Side-chain replacements in a minibinder against the Mak3 response regulatory domain

The target was the response regulatory domain of Mak3, a peroxide stress-activated histidine kinase from Schizosaccharomyces pombe: KILIAEDNPIVRMTLKKQLEHLGMDVDAAEDGKETLQIFESHPDNYYQVCFVDYHMPVYDGLEVTRRMRKIERKHGCAPLPIFALTADMQPTMETQFQEVGITHYLSKPFKKETLIKMLLQYL

The starting design was a 79-residue minibinder: GAKERRIREIRADLELLRELIPPIGKAIVKLEKELKANAKDKKKSKKIRKNLREDFAFFARNTIDFPELEAELAEVKAQ

A model of the two together, with the target as the first chain:
């Protein structure tokens, strides 16, 4: 089960359809607050991977990650692999990703082969 | 075997691209209209430009990939 968080409806549709095409079951959120509500509404370890857009309204990808890690620490469960989606990598982003616990990042636009390579590590 | 599996995979990929390309094109046209209508609103126009840039990138990717997959399908069938 995969959670995706992306405010651009086209990117959200594309990622969801590509993941479903690979046989994955997907829940999608449109902003950071909805992402956290969905995450908290399910038992621990319900999701195996999360894709989170770096730029989202309400809570951005960094803040969503910080809050997920806090929930995971409270529950004592393993950290969910989180892939940040970004159209434009900036020099400080990798440090920020590591500090909040983002697992990997993925450049937009992405293709099915790139998704397969990243997911094989965690599924 | 392996040839038939590859043919099925390529056909499935082509079908996915057929599903993706038209909605992206429609979204681009809609966003271009919204950008003109909201040119004075700095926050809205910035978000619209972000989405338009992303949508164009996915549209371009998918429209490049489609004929490449068609060519690969023809090559696999000829084996």
């Amino acid at each position: 089960k995969i959670l995706i968080a992306e405010d651009n409806p086209i990117v959200r549709m594309t990622l969801k359809k590509q993941l479903e095409h690979l046989g994955m079951d997907v829940d999608a959120a449109e902003d950071g607050k909805e992402t956290l509500q969905i995450f908290e509404s399910h038992p621990d370890n319900y999701y195996q991977v999360c894709f989170v857009d770096y730029h989202m309204p309400v809570y951005d990808g960094l803040e969503v990650t910080r809050r997920m890690r806090k929930i995971e620490r409270k529950h004592g469960c393993a950290p969910l692999p989180i892939f940040a989606l970004t159209a434009d990598m900036q020099p400080t982003m990798e440090t920020q990703f590591q500090e909040v616990g983002i697992t990997h990042y993925l450049s937009k636009p992405f293709k099915k082969e790139t998704l397969i390579k990243m997911l094989l590590q965690y599924l | 075997g392996a040839k038939e599996r590859r043919i099925r995979e390529i056909r499935a990929d082509l079908e996915l691209l057929r599903e993706l390309i038209p909605p992206i094109g429609k979204a681009i046209v809609k966003l271009e209209k919204e950008l003109k209508a909201n040119a004075k609103d700095k926050k809205k126009s910035k978000k619209i430009r972000k989405n338009l840039r992303e949508d164009f990138a996915f549209f371009a990717r998918n429209t490049i990939d489609f004929p490449e997959l068609e060519a690969e399908l023809a090559e696999v069938k000829a084996q």

The binder met the site with two helices. Its first helix lay along a target helix bearing I10, M13, T14, K17, Q18 and H21. Its second reached target V11, the polar group of E6, D7, N8 and D53, and the loop from K108 to K111. All structures and outcomes here were computed rather than measured, so every statement about binding is a prediction.

Each design was made by replacing binder residues in the working design, the best found up to that point, and was compared with it.

Design 1. The replacement L20F made the modelled interaction weaker. In the first helix, leucine had rested against target T14 and K17, and phenylalanine reached M13 and Q18 as well. Binder K50 gained contact with target H55, but binder D13 lost its hydrogen bond to target H21, and binder P23 left target M13. The larger ring may have gained its contacts by displacing its neighbors.

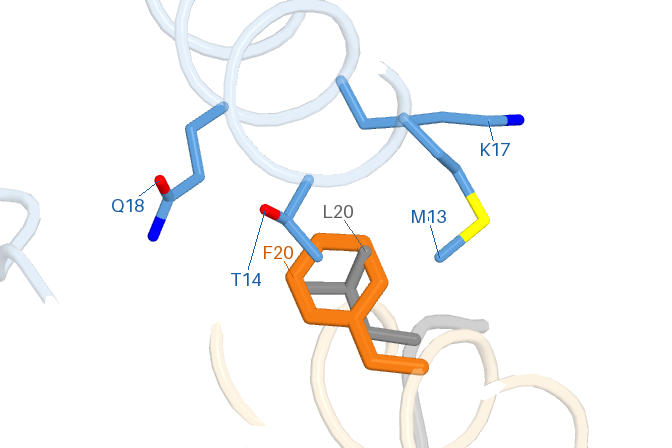
L20F beside target M13, T14, K17 and Q18, with the old side chain in gray, the new in orange and target residues in blue. Throughout, dashed lines are the polar contacts of just the one model drawn; only those that persist from model to model count as bonds in the text.

Design 2. With L16Y and D55E together, the design scored far below the working design. L16, in the first helix, had lain against target K17, Q18 and H21. D55, in the second, had hydrogen-bonded to target N8 and touched I10. The variant could not be placed reliably on the target. Both new side chains were larger and might have crowded the interface, but their effects could not be separated.

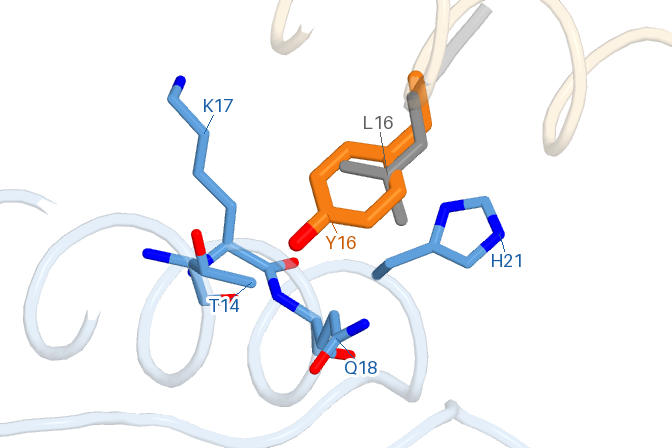
L16Y near target T14, K17, Q18 and H21, with the variant laid onto the earlier design's pose.

Design 3. Combining L20E with E54D left the modelled interaction much weaker. Glutamate at 20 only grazed target T14, K17 and Q18. Aspartate at 54, in the second helix, kept its predecessor's contacts, including a hydrogen bond to target N8 and a salt bridge to K108. Binder D13 and K50 gained contacts with target K112 and E6, respectively, but D13 lost target H21, and binder L16 and E19 lost target K17. This pattern suggested that a charge at 20 had loosened the first helix, although neither replacement was tested alone.

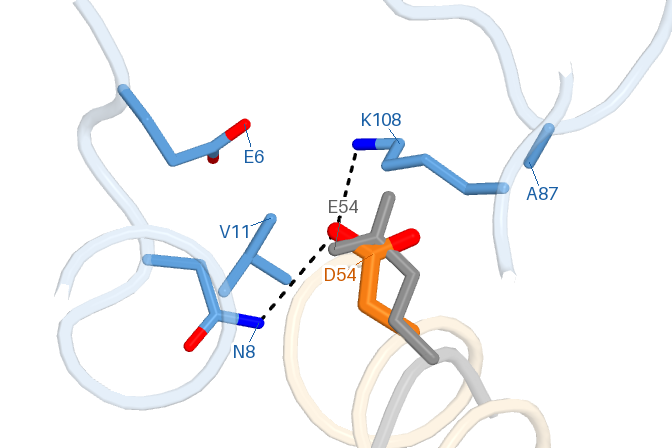
E54D with target E6, N8, V11, A87 and K108.

Design 4. I24K scored far below the working design. Isoleucine in the first helix had made a hydrophobic contact with target I10, and with lysine there was no dependable model of the complex. Burying a charge against a nonpolar side chain is costly, which probably accounted for the loss.

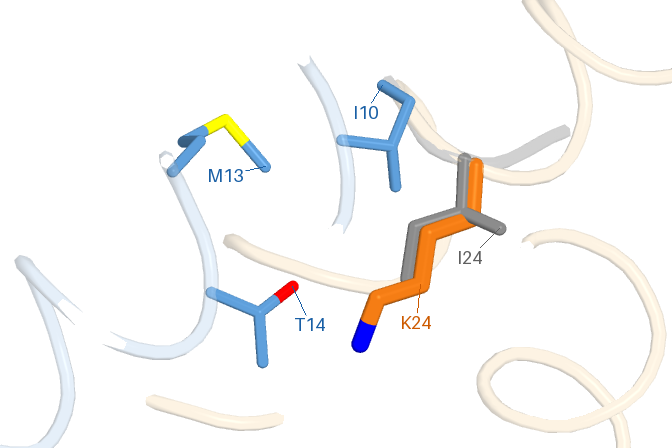
I24K with target I10, M13 and T14.

Design 5. The replacement E9Q left the modelled interaction about the same. This first-helix glutamate had no lasting contact with the target, and glutamine merely brushed target K112. The negative charge seemed to contribute little, and the replacement was not kept.

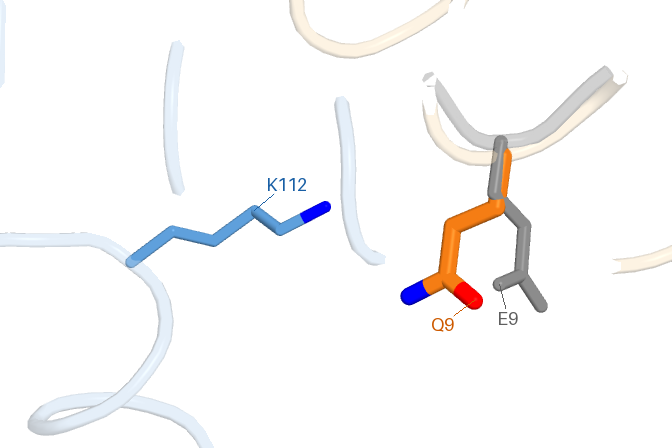
E9Q near target K112.

Design 6. A12D scored about level with the working design. Both alanine and aspartate made only glancing contact with target H21. At this edge of the first helix, a charge could probably stay exposed to water at little cost. The working design remained the starting sequence.

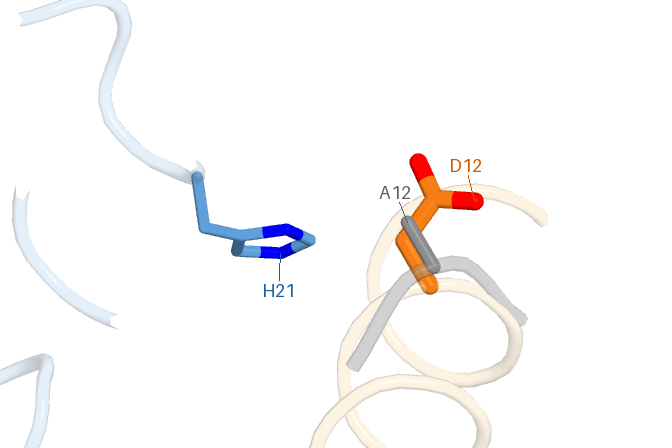
A12D near target H21.

Design 7. With F58K, the modelled interaction became much weaker. From the second helix, phenylalanine had nestled among target V11, T14, K108, P109 and F110, and the lysine variant had no trustworthy bound position. A likely reason was that it put a positive charge into a largely nonpolar pocket already bordered by target K108.

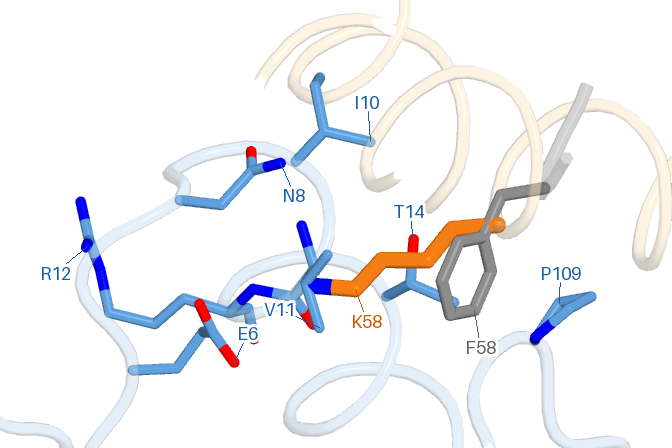
F58K near target E6, N8, I10, V11, R12, T14 and P109, with the variant laid onto the earlier design's pose.

Design 8. P22G scored below the working design. Neither residue at this first-helix position was in steady contact with the target, so the contacts offered no explanation. Exchanging rigid proline for flexible glycine may have altered the shape of the helix.

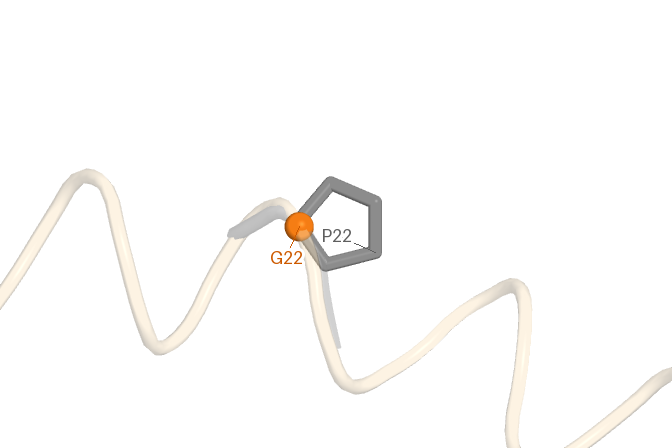
P22G, with no target residue close enough to be drawn.

Design 9. The pair D13H and F58Y weakened the modelled interaction. Binder D13, in the first helix, had formed a hydrogen bond with target H21 and a salt bridge with K112, whereas histidine simply leaned on K112. Tyrosine at 58 still met target V11, T14, K108 and P109, but not F110. Either the missing charge pair or the altered fit of the ring could have been responsible.

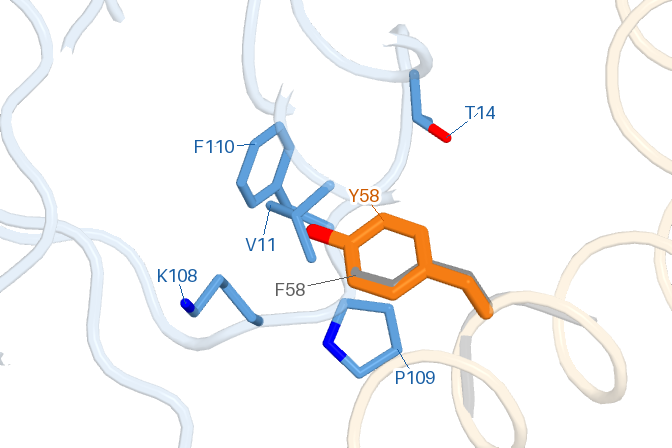
F58Y with target V11, T14, K108, P109 and F110.

Design 10. The replacement N51F strengthened the modelled interaction. Asparagine in the second helix had touched only target N8, while phenylalanine spread across D7, N8 and P9. Aromatic rings sit well against proline and the flat faces of peptide bonds, so the gain probably came from covering more of this surface. The variant became the working design.

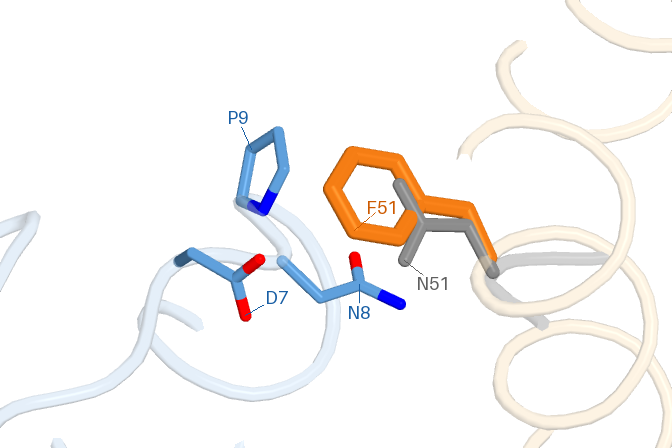
N51F with target D7, N8 and P9.

Design 11. K42S made no appreciable difference to the modelled interaction. Neither lysine nor serine at this second-helix position engaged the target, which was consistent with its tolerance of a change in both size and charge. The replacement was not carried forward.

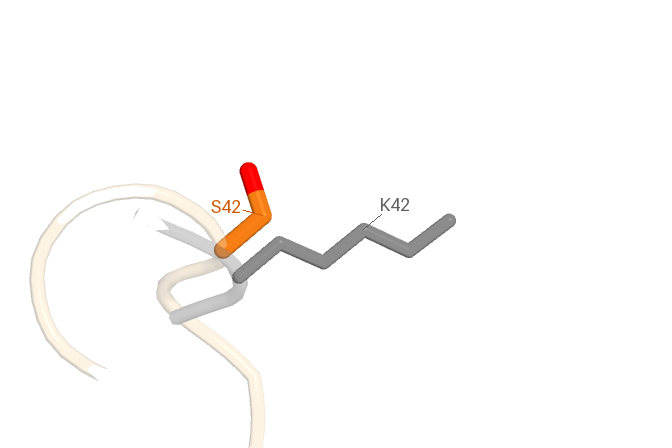
K42S, with no target residue close enough to be drawn.

Design 12. E54R scored far below the working design. Glutamate had hydrogen-bonded to target N8, touched V11 and formed a salt bridge with K108, while also lying near the acidic E6 and D53. Arginine might have suited those acids, yet no reliable complex emerged. Reversing the charge beside target K108, with a bulkier side chain, probably outweighed any such attraction.

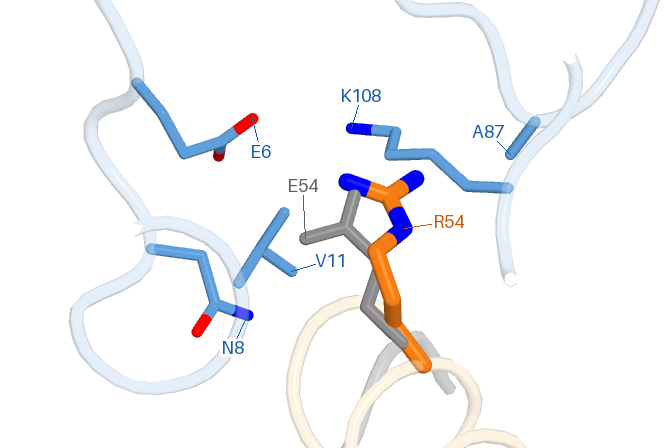
E54R with target E6, N8, V11, A87 and K108.

Design 13. Together, F56R and D65E scored above the working design. Both lay in the second helix, and position 56 had no steady target contact before or after. D65 had grazed target K111, whereas E65 sat near the like-charged target E113, and binder D13 was no longer close to that same acid. These contacts did not clearly explain the gain, and neither replacement could be credited alone. Both joined N51F in the working design.

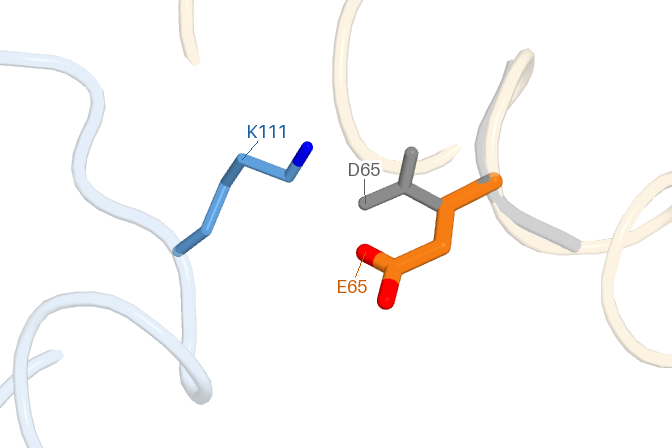
D65E near target K111.

Design 14. The modelled interaction grew weaker with L16Q. Leucine had fitted against target K17, Q18 and H21, but glutamine scarcely reached them, and binder E19 and L20 both lost their hold on target K17. Although these target residues are polar, their carbon-rich portions offer a surface that leucine apparently covered better than an amide could.

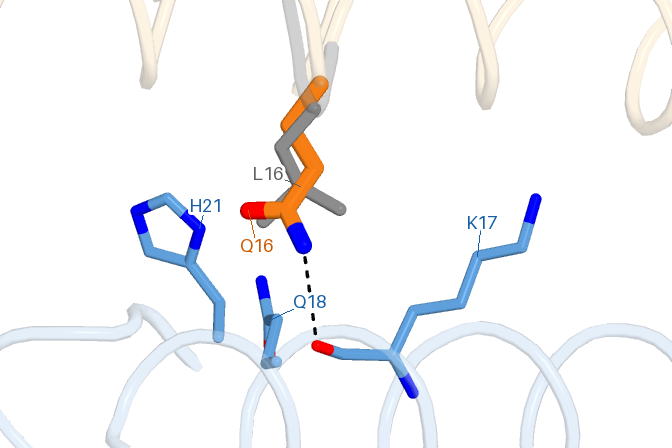
L16Q with target K17, Q18 and H21.

Design 15. E15A scored about the same as the working design. Neither side chain at this first-helix position had a persistent target contact, so removing the acid presumably took nothing from the interface. Glutamate was retained.

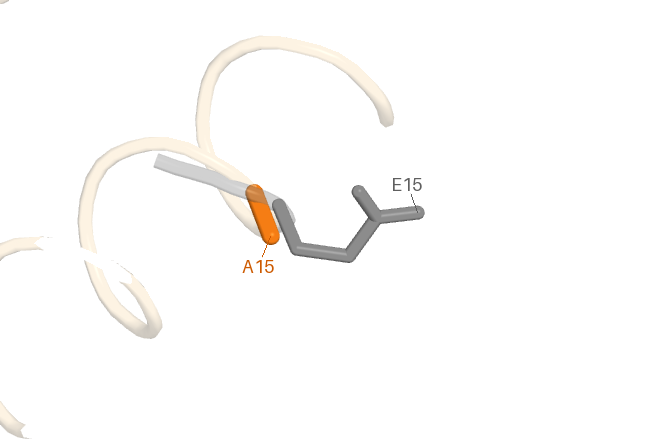
E15A, with no target residue close enough to be drawn.

Design 16. With R61Q, the modelled interaction became stronger. Arginine in the second helix had lain against target P109 and K111, bringing its positive charge close to that lysine. Glutamine kept both contacts and added a hydrogen bond to the backbone of target F110. Relief of repulsion and the new bond probably both helped, and the replacement entered the working design.

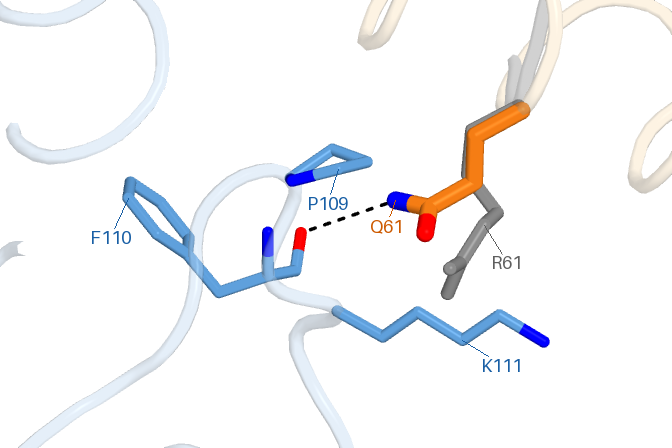
R61Q with target P109, F110 and K111.

Design 17. E19K combined with F58Q left the modelled interaction essentially unchanged. In the first helix, E19 had formed a salt bridge with target K17, and lysine found no steady partner. Glutamine at 58 touched target T14 and P109, gave up V11 and K108, and hydrogen-bonded to the F110 backbone, while binder Q61 lost its own bond there. Binder D13 gained a hydrogen bond to target H21 and packing with K112, and binder R6 came near that like-charged lysine. Gains and losses may have balanced. Position 58 could evidently hold a neutral polar residue in this setting, but the pair was not kept.

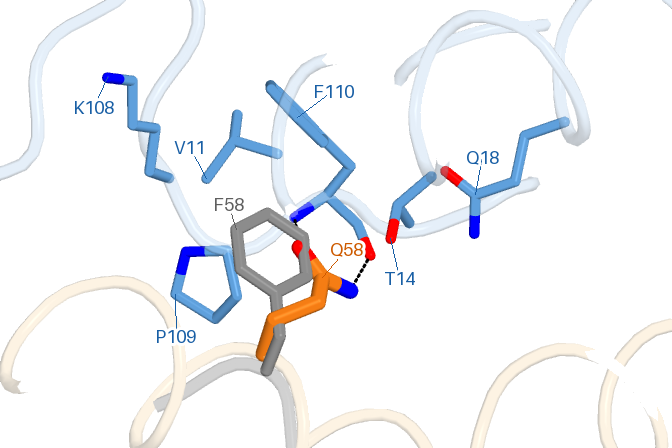
F58Q with target V11, T14, Q18, K108, P109 and F110.

Design 18. The replacement P23Y scored below the working design. Proline in the first helix had touched target M13, and tyrosine extended to I10 as well. However, binder L16 lost target Q18, and binder L20 lost T14 and K17. As with L20F, a large ring seemed to win local contact at the expense of the rest of the helix.

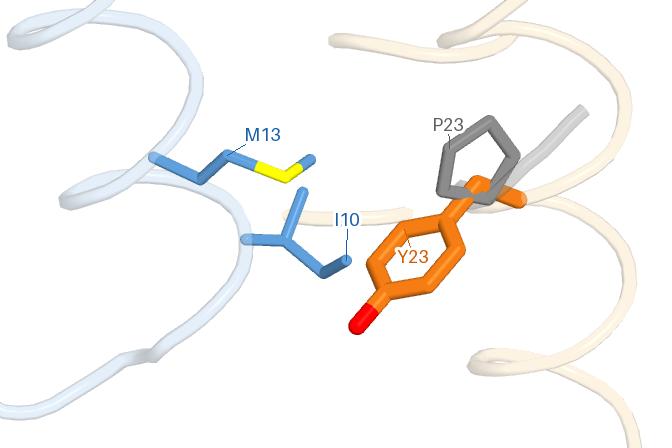
P23Y with target I10 and M13.

Design 19. E19W made the modelled interaction much weaker. It removed the glutamate that paired with target K17, and the complex could no longer be modelled with confidence. Since design 17 had lost the same salt bridge without an overall penalty, the bulk or hydrophobicity of tryptophan was the likelier cause, though the second replacement in that design made the comparison imperfect.

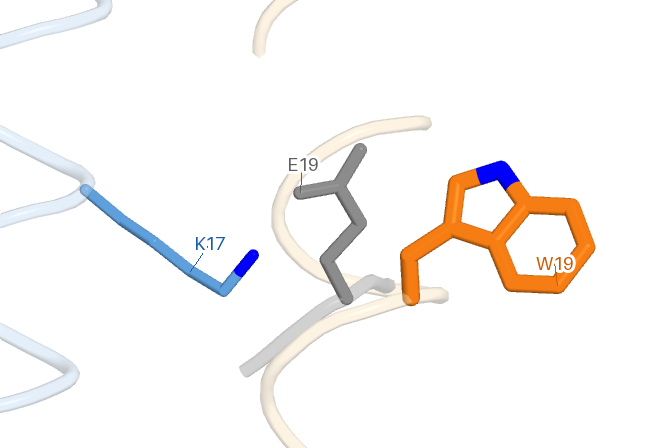
E19W near target K17, with the variant laid onto the earlier design's pose.

The best design overall was design 16, carrying N51F, F56R, R61Q and D65E. It scored far above the starting design and had a confidently predicted interface. Its sequence was: GAKERRIREIRADLELLRELIPPIGKAIVKLEKELKANAKDKKKSKKIRKFLREDRAFFAQNTIEFPELEAELAEVKAQ

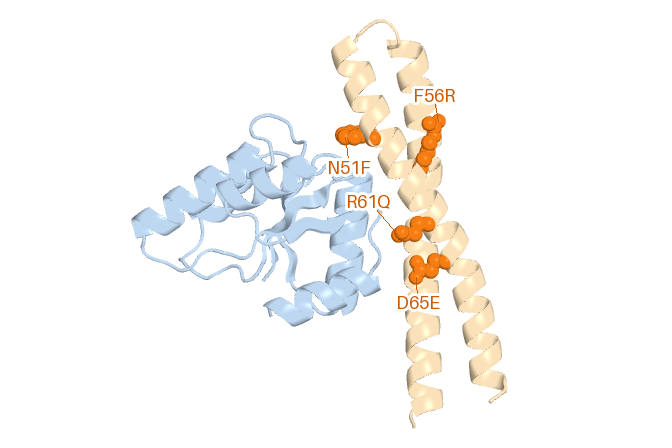
The whole final complex, with the target in pale blue, the binder in pale orange and the side chains that differ from the start as orange spheres.

Along the target helix from I10 to H21, the predictions favored medium-sized aliphatic side chains: leucine at binder positions 16 and 20 and isoleucine at 24, with proline retained at 22 and 23. Binder D13 and E19 paired with target K112 and K17, although neither acid was shown to be essential. Designs with larger aromatic residues at 16, 19, 20 or 23 all fared worse, as did those with polar or charged residues at 16, 20 or 24.

On the binder's second helix, the predictions favored phenylalanine at 51 over target D7, N8 and P9, an acid at 54 facing target K108, and neutral glutamine at 61 beside target F110 and K111. Binder K50 paired with the target's acidic cluster, and binder D55 bonded to target N8, though neither was tested alone. Position 58 called for an uncharged residue, with phenylalanine making the broadest contact and glutamine tolerated alongside E19K. R56 and E65 were favored only as a pair, while the replacements at 9, 12, 15 and 42 mattered little. The predicted liabilities were extra bulk along the first helix and positive charge at 54, 58 or 61, close to target K108 and K111.